Nanobody variants against a Pseudacidovorax nucleoside phosphorylase

A phenylalanine on a surface loop marked the site where a designed nanobody (VHH) was modeled against the pyrimidine/purine nucleoside phosphorylase of Pseudacidovorax. All structures and binding effects described here were computed, and none has been checked by experiment.

Target sequence: MSIQKTLDGVSVATSANVYFDGKCVSHGVTLADGRKCTVGVILPASLTFNTGAPEIMEGTAGSCEYRLDGESEWKRSAAGEKFNIPGNSKFEIRVSGEPYSYICHFG

Starting nanobody: EVQLVESGGGLVQPGRSLTLSCAASGFPFSKYEMGWYRQAPGKQRELVAAIISNIIDYADSVKGRFTISRDNAKNSIYLQMNSLRPEDTALYYCAANGNQEYRYYWGQGTQVTVSS

A model of the two together, with the target as the first chain:
């Protein structure tokens, strides 16, 4: 498994999305082909994400635990790993210790 | 100009459910962090649940029992409270916070009392 260190040739929205007094911070990114993603960080916290379109969470630093809707078991995802979330669903994510950095891909 | 109007509070027995509603006006609703806070007598006001965009932050004490939801068409948030316990007794406030304003707006609160 490899860690995505850079996104090249992209447009980055310079105004950050700041959630819950900084527990999660992200920037929107438009890839060269027009596809959208976000690049962000979750500090130690527990959050629930609702999905419209399917998402892929790709870790770039640190680690998290996550639990998809309807599942009882927490799973771990570290830098270089990805996990898929179905559309029209939700997942819980929890970060303890060091921050979790990620790229979130839509669709 | 900003208005947050809570409803749905009441007296209920332990184990039962309630739904709180908050109707909002006077600001661009879909861009604001919205939330429910509660204050029991003699205690500090505490977060229950907050929602912005597609992300939710629940207090540990309510995870799995309470659900926050948002309806942008009605400029409203809701709190579904299941499996209520006496320690959930409090005045519940709707709150709104603009991403770049760093200012909280508060409703008047709606009382929830859980007692046998």
């Amino acid at each position: 498994m490899s860690i995505q260190k850079t996104l090249d040739g992209v447009s980055v929205a310079t105004s950050a999305n700041v959630y819950f007094d900084g527990k999660c911070v992200s920037h929107g990114v438009t890839l060269a082909d027009g596809r959208k993603c976000t690049v962000g960080v979750i500090l130690p916290a527990s959050l629930t994400f609702n999905t419209g379109a399917p998402e892929i969470m790709e870790g770039t630093a640190g680690s998290c635990e996550y639990r998809l809707d309807g599942e009882s078991e927490w799973k771990r995802s570290a830098a270089g790993e990805k996990f898929n979330i179905p559309g029209n669903s939700k997942f819980e994510i929890r970060v303890s210790g060091e921050p979790y950095s990620y790229i979130c891909h839509f669709g | 100009e900003v208005q947050l109007v809570e409803s749905g509070g009441g007296l209920v027995q332990p184990g039962r459910s309630l739904t709180l509603s908050c109707a909002a006006s006077g600001f661009p609703f879909s861009k604001y962090e919205m939330g429910w806070y509660r204050q029991a007598p003699g205690k500090q006001r505490e977060l229950v649940a907050a929602i912005i965009s597609n992300i939710i932050d629940y207090a540990d004490s309510v995870k799995g029992r309470f659900t926050i939801s948002r309806d942008n068409a009605k400029n409203s948030i809701y709190l579904q409270m299941n499996s209520l316990r006496p320690e959930d007794t409090a005045l519940y406030y709707c709150a709104a916070n603009g991403n770049q304003e760093y200012r909280y707006y508060w409703g008047q609160g709606t009382q929830v009392t859980v007692s046998s």

Residues are numbered sequentially along each chain, without an antibody numbering scheme. In the starting model, that phenylalanine, target Phe20, lay against binder Glu33 of CDR1 and Ala50, Ile52, Ile55 and Asp57 of CDR2. Binder Asn54 and Ile56 formed backbone-to-backbone hydrogen bonds with Asn50 and Thr48 on a target strand, and framework Lys63 hydrogen-bonded to target Ser46. Each step was compared with the current lead, initially this design.

The first step, D57R, came out far behind in the prediction. Binder Asp57 had rested against target Phe20 and Leu47 and formed a salt bridge with Lys23. The arginine variant could not be placed reliably on the target. A long, positive side chain beside that lysine probably brought both repulsion and crowding.

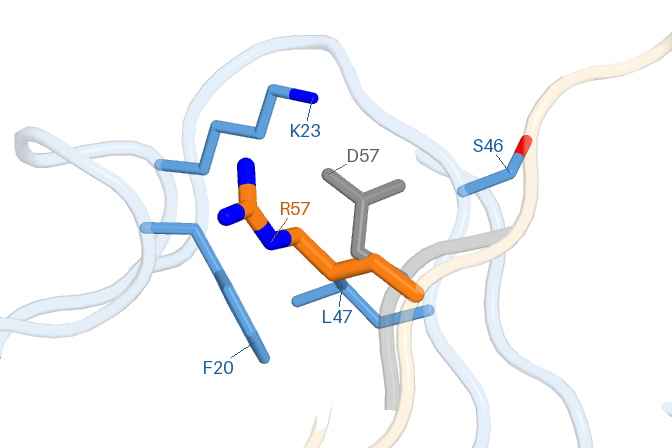
D57R laid onto the earlier pose, with the old side chain gray, the new one orange, and target Phe20, Lys23, Ser46 and Leu47 blue. Throughout, dashed lines are the polar contacts of just the one model drawn; some don't hold up in repeat predictions, and the text doesn't count them.

D57L, at the same position, also underperformed by a wide margin in silico. No dependable binding geometry emerged. Leucine might seem a fair partner for target Phe20 and Leu47, but it offers nothing polar to the neighboring Lys23, which may have made it a poor substitute for aspartate.

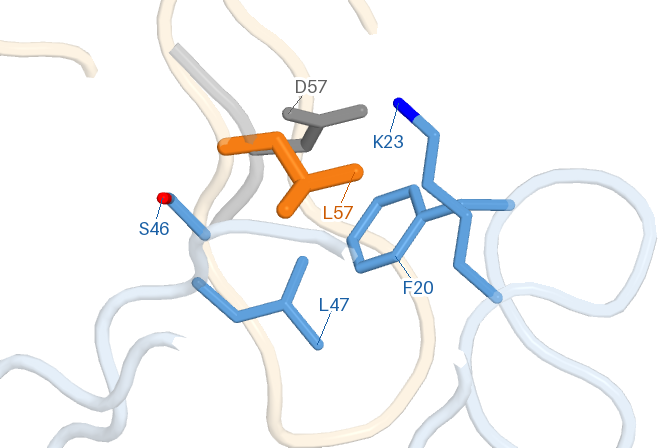
D57L superimposed on the earlier pose, beside target Phe20, Lys23, Ser46 and Leu47.

The next step, I55V, finished behind the current lead in the prediction. Binder Ile55 had nestled among target Tyr19, Phe20, Leu47 and Phe49, a largely hydrophobic patch. Valine keeps the branching of isoleucine but is one carbon smaller, so it presumably filled the space less well, although its pose was too uncertain to show this.

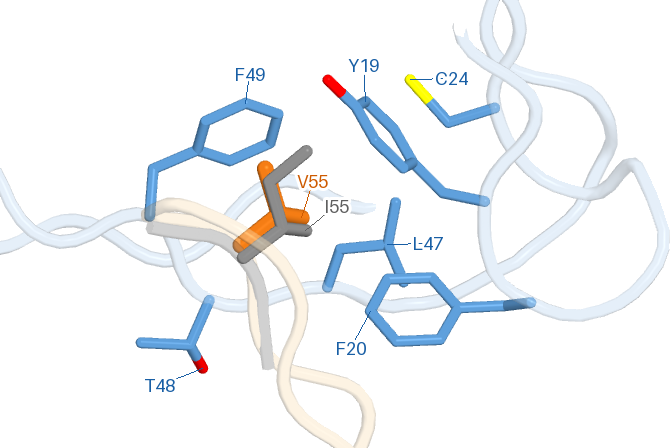
I55V among target Tyr19, Phe20, Cys24, Leu47, Thr48 and Phe49.

With I52F, the nanobody underperformed in silico. Ile52 in CDR2 had leaned on target Tyr19 and Phe20, and the variant had no trustworthy pose. Aromatic rings can stack favorably, but only with enough room and a suitable angle, which this position may not have offered.

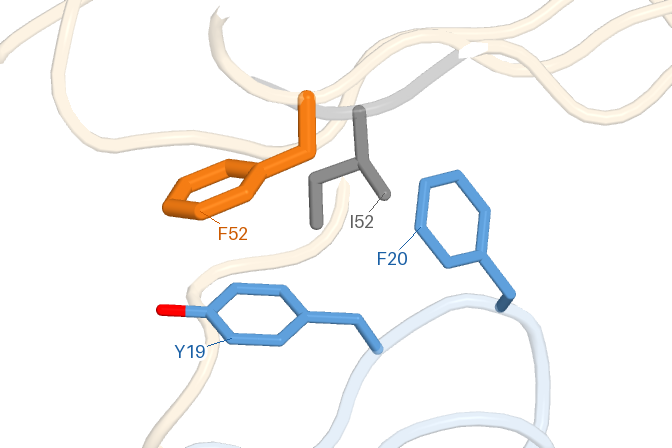
I52F next to target Tyr19 and Phe20.

The CDR1 edit E33D fell far behind in the prediction. Binder Glu33 had lain against target Phe20 and hydrogen-bonded to its backbone, whereas the variant's placement was unresolved. Aspartate carries the same charge on a chain shorter by one methylene, suggesting that reach mattered here and that charge alone was insufficient.

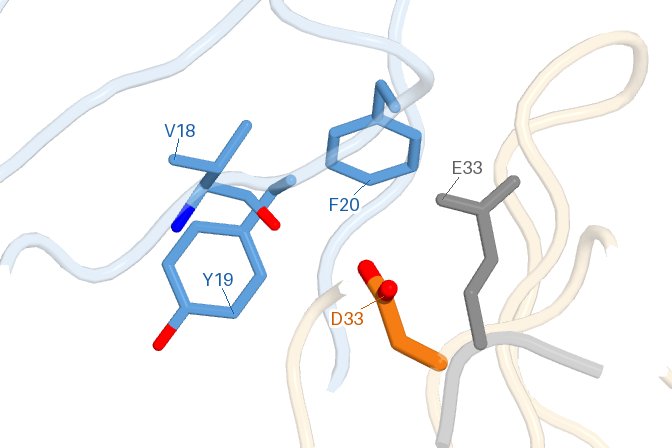
E33D with target Val18, Tyr19 and Phe20.

Back in CDR2, I55T underperformed heavily in silico. The model gave no reliable arrangement for the complex. Threonine is about the size of valine but would bring a hydroxyl into the patch of target Tyr19, Phe20, Leu47 and Phe49 that isoleucine had covered. Its larger setback suggested that polarity added a penalty to that of lost volume.

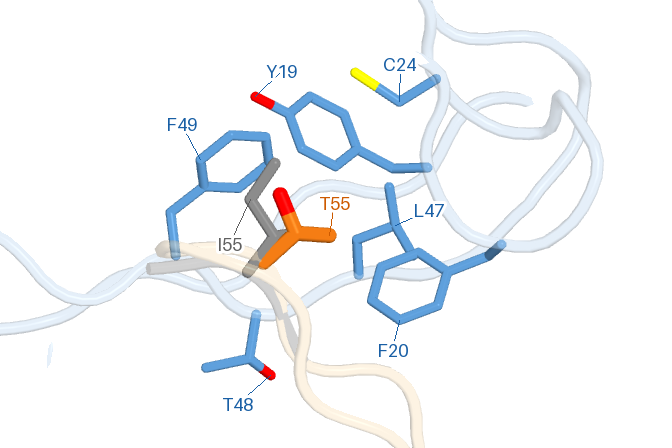
I55T laid onto the earlier pose, among target Tyr19, Phe20, Cys24, Leu47, Thr48 and Phe49.

N54K left the design far behind the current lead in the prediction. Binder Asn54 had sat against target Asn50, bonding to its backbone through both main chain and side chain. The lysine variant could not be positioned with confidence. Lysine could in principle keep the main-chain bond, so the compact amide, or the loop shape that asparagine permits, was the likelier loss.

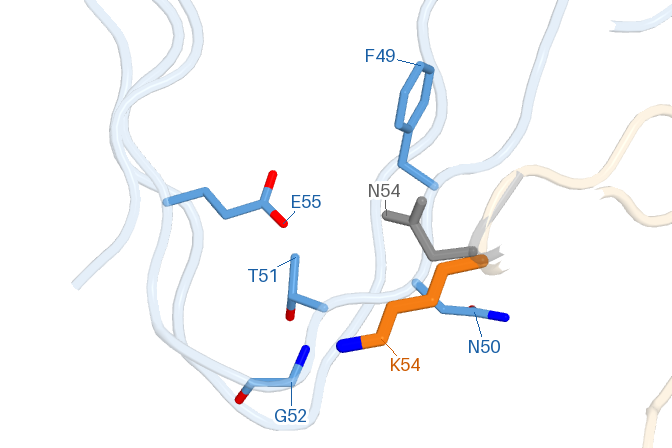
N54K superimposed on the earlier pose, near target Phe49, Asn50, Thr51, Gly52 and Glu55.

The following step, I52W, underperformed severely in silico. The contacts of binder Ile52 with target Tyr19 and Phe20 gave way to an uncertain pose. Tryptophan is larger than phenylalanine and fared worse, consistent with limited room for a broad, rigid ring.

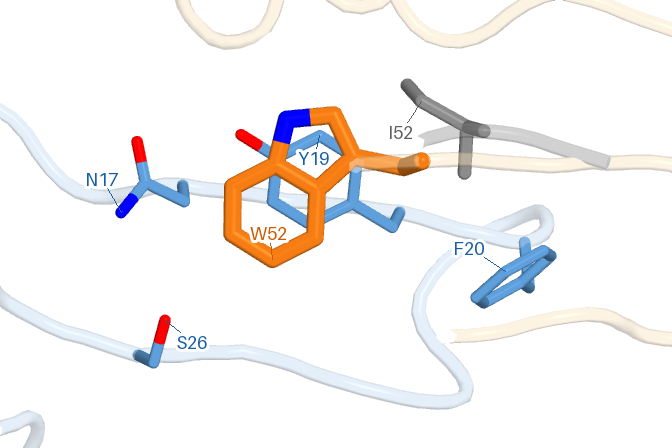
I52W with target Asn17, Tyr19, Phe20 and Ser26.

I52K came out far ahead in the prediction, and this variant became the current lead. Like isoleucine, binder Lys52 lay along target Tyr19 and Phe20, but it also hydrogen-bonded to the backbone of Val18. Lysine has a slender, flexible hydrocarbon stem tipped with an amino group. It probably succeeded by preserving the nonpolar contact while reaching a backbone carbonyl, without the width of a ring.

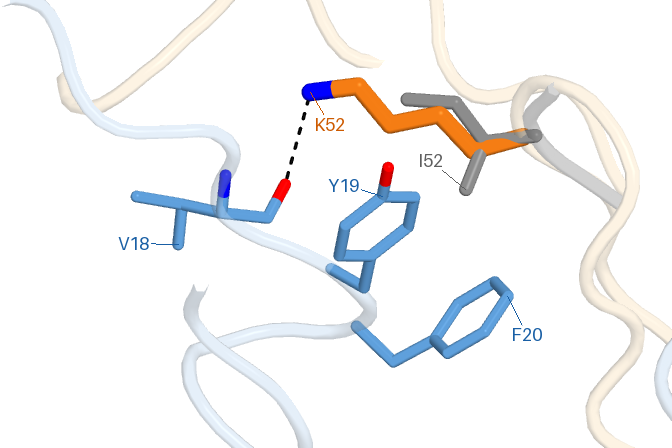
I52K beside target Val18, Tyr19 and Phe20.

On the design carrying Lys52, E33P underperformed greatly in silico. No credible pose replaced the one in which binder Glu33 touched target Phe20 and bonded to its backbone. Proline has no side-chain group for that bond and also constrains the main chain. Together with the aspartate result, this pointed to a need for a long, polar residue.

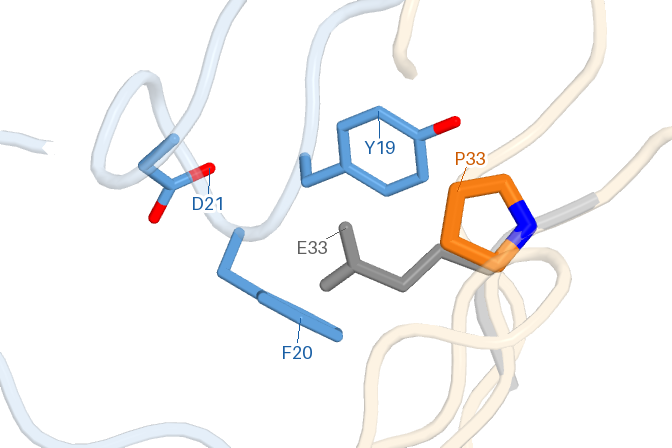
E33P laid onto the earlier pose, with target Tyr19, Phe20 and Asp21.

The CDR3 edit Q100G came out roughly level in the prediction and was not kept at this step. Neither the binder's glutamine nor the glycine replacing it made a persistent contact with the target, which fitted the lack of change.

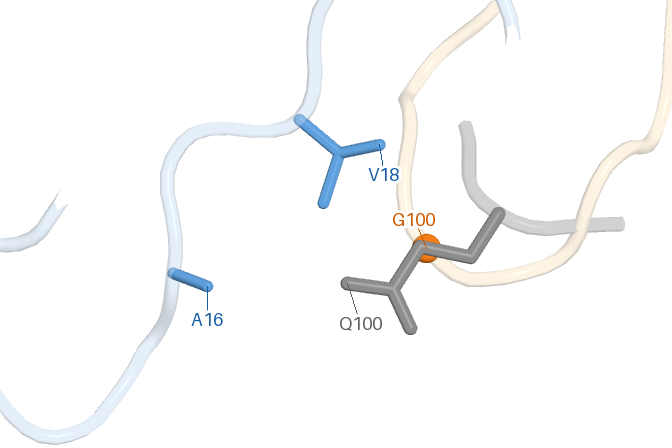
Q100G with target Ala16 and Val18.

Y104R, also in CDR3, outperformed the current lead in silico and was carried forward with I52K. Binder Tyr104 had only grazed target Asp21, whereas Arg104 formed a salt bridge with it. The gain plausibly came from giving this acidic loop residue, next to Phe20, a partner of opposite charge.

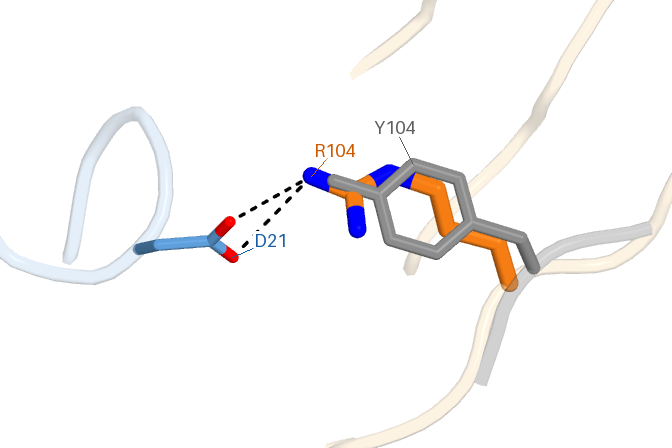
Y104R and target Asp21.

Applied to the design carrying Arg104, Q100G came out ahead in the prediction and joined the current lead. In this background, binder Gln100 had hydrogen-bonded to the backbone of target Ala16, while Gly100 merely brushed Val18. These contacts did not explain the gain, though glycine may have let CDR3 settle with less strain. The same edit could thus fare differently after a nearby residue had changed.

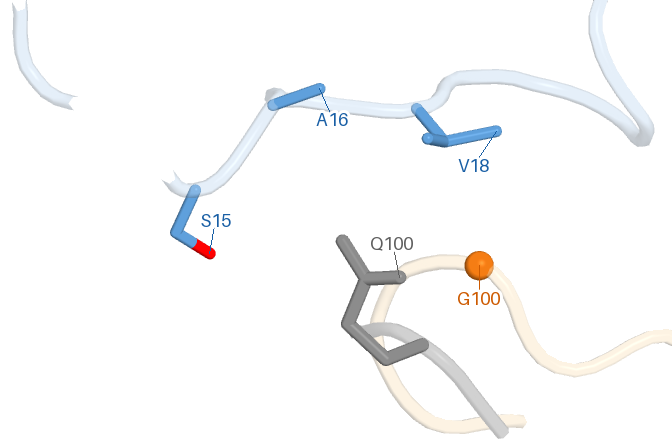
Q100G near target Ser15, Ala16 and Val18.

D57N performed about as well as the current lead in silico, and aspartate was retained. Binder Asn57 still touched target Phe20 and Leu47 but lost the contact and salt bridge with Lys23, and binder Lys52 no longer rested on Phe20. The negative charge therefore appeared dispensable, at least in this background. Set beside the arginine and leucine results, this suggested that a small, polar side chain was the main requirement.

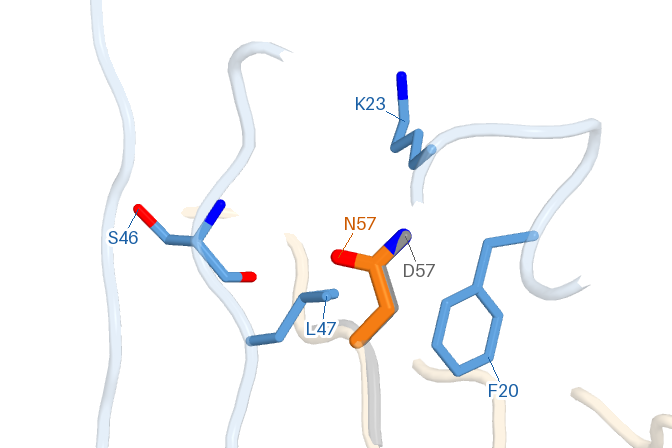
D57N beside target Phe20, Lys23, Ser46 and Leu47.

With N99Y, the design dropped far behind in the prediction. Asn99 in CDR3 had hydrogen-bonded to the backbone of target Ala16 and Val18. Tyrosine made no lasting contact, and the nanobody shifted on the target. Binder Glu33 also ceased to sit near the similarly charged target Asp21, but any relief from that apparently failed to offset the lost bonds.

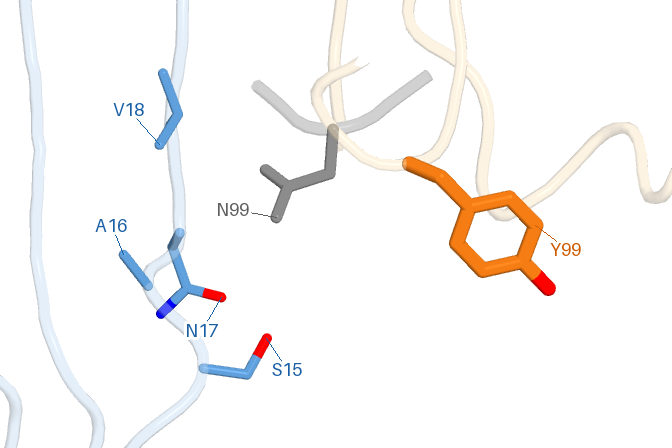
N99Y with target Ser15, Ala16, Asn17 and Val18.

N99W likewise underperformed by a large margin in silico. This variant yielded no reliable pose. Asparagine's small amide can both donate and accept hydrogen bonds close to a backbone, and neither bulky aromatic residue seemed able to reproduce that fit at target Ala16 and Val18.

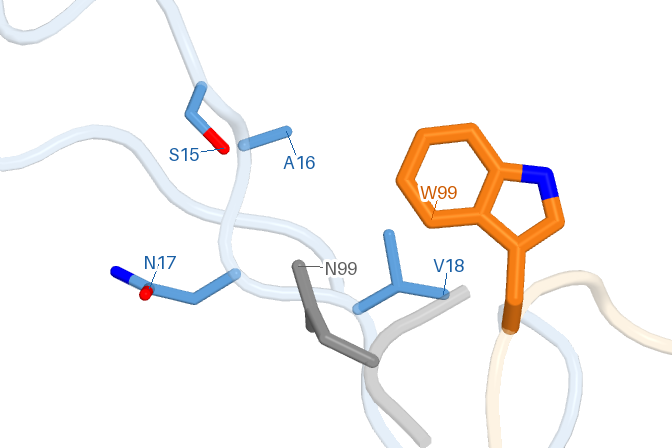
N99W superimposed on the earlier pose, near target Ser15, Ala16, Asn17 and Val18.

The best design of the series carried I52K/Q100G/Y104R. It came out far ahead of the starting nanobody in the prediction, and its interface was modeled with confidence.

Final nanobody: EVQLVESGGGLVQPGRSLTLSCAASGFPFSKYEMGWYRQAPGKQRELVAAIKSNIIDYADSVKGRFTISRDNAKNSIYLQMNSLRPEDTALYYCAANGNGEYRRYWGQGTQVTVSS

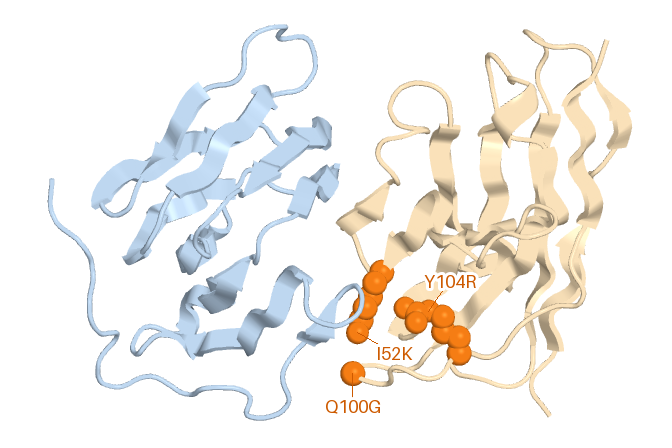
The whole final complex, with the target pale blue, the binder pale orange and the I52K/Q100G/Y104R residues as orange spheres.

Against this target, the predictions favored a binder that surrounded Phe20 and hydrogen-bonded to the nearby backbone. On the binder, that meant a long, polar Glu33, a slender Lys52 reaching target Val18, and a compact Asn99 bonding to target Ala16 and Val18. Binder Ile55 supplied hydrophobic bulk against target Tyr19, Phe20, Leu47 and Phe49, while binder Asn54 and Ile56 paired with the target strand. Binder Ala50 also touched Phe20, although neither it nor Ile56 was varied.

Around that core, the predictions favored a small, polar aspartate or asparagine at binder position 57, arginine at 104 opposite target Asp21, and glycine at 100 once that arginine was present. They disfavored aromatic rings at 52 and 99, a smaller or polar residue at 55, aspartate or proline at 33, lysine at 54, and arginine or leucine at 57.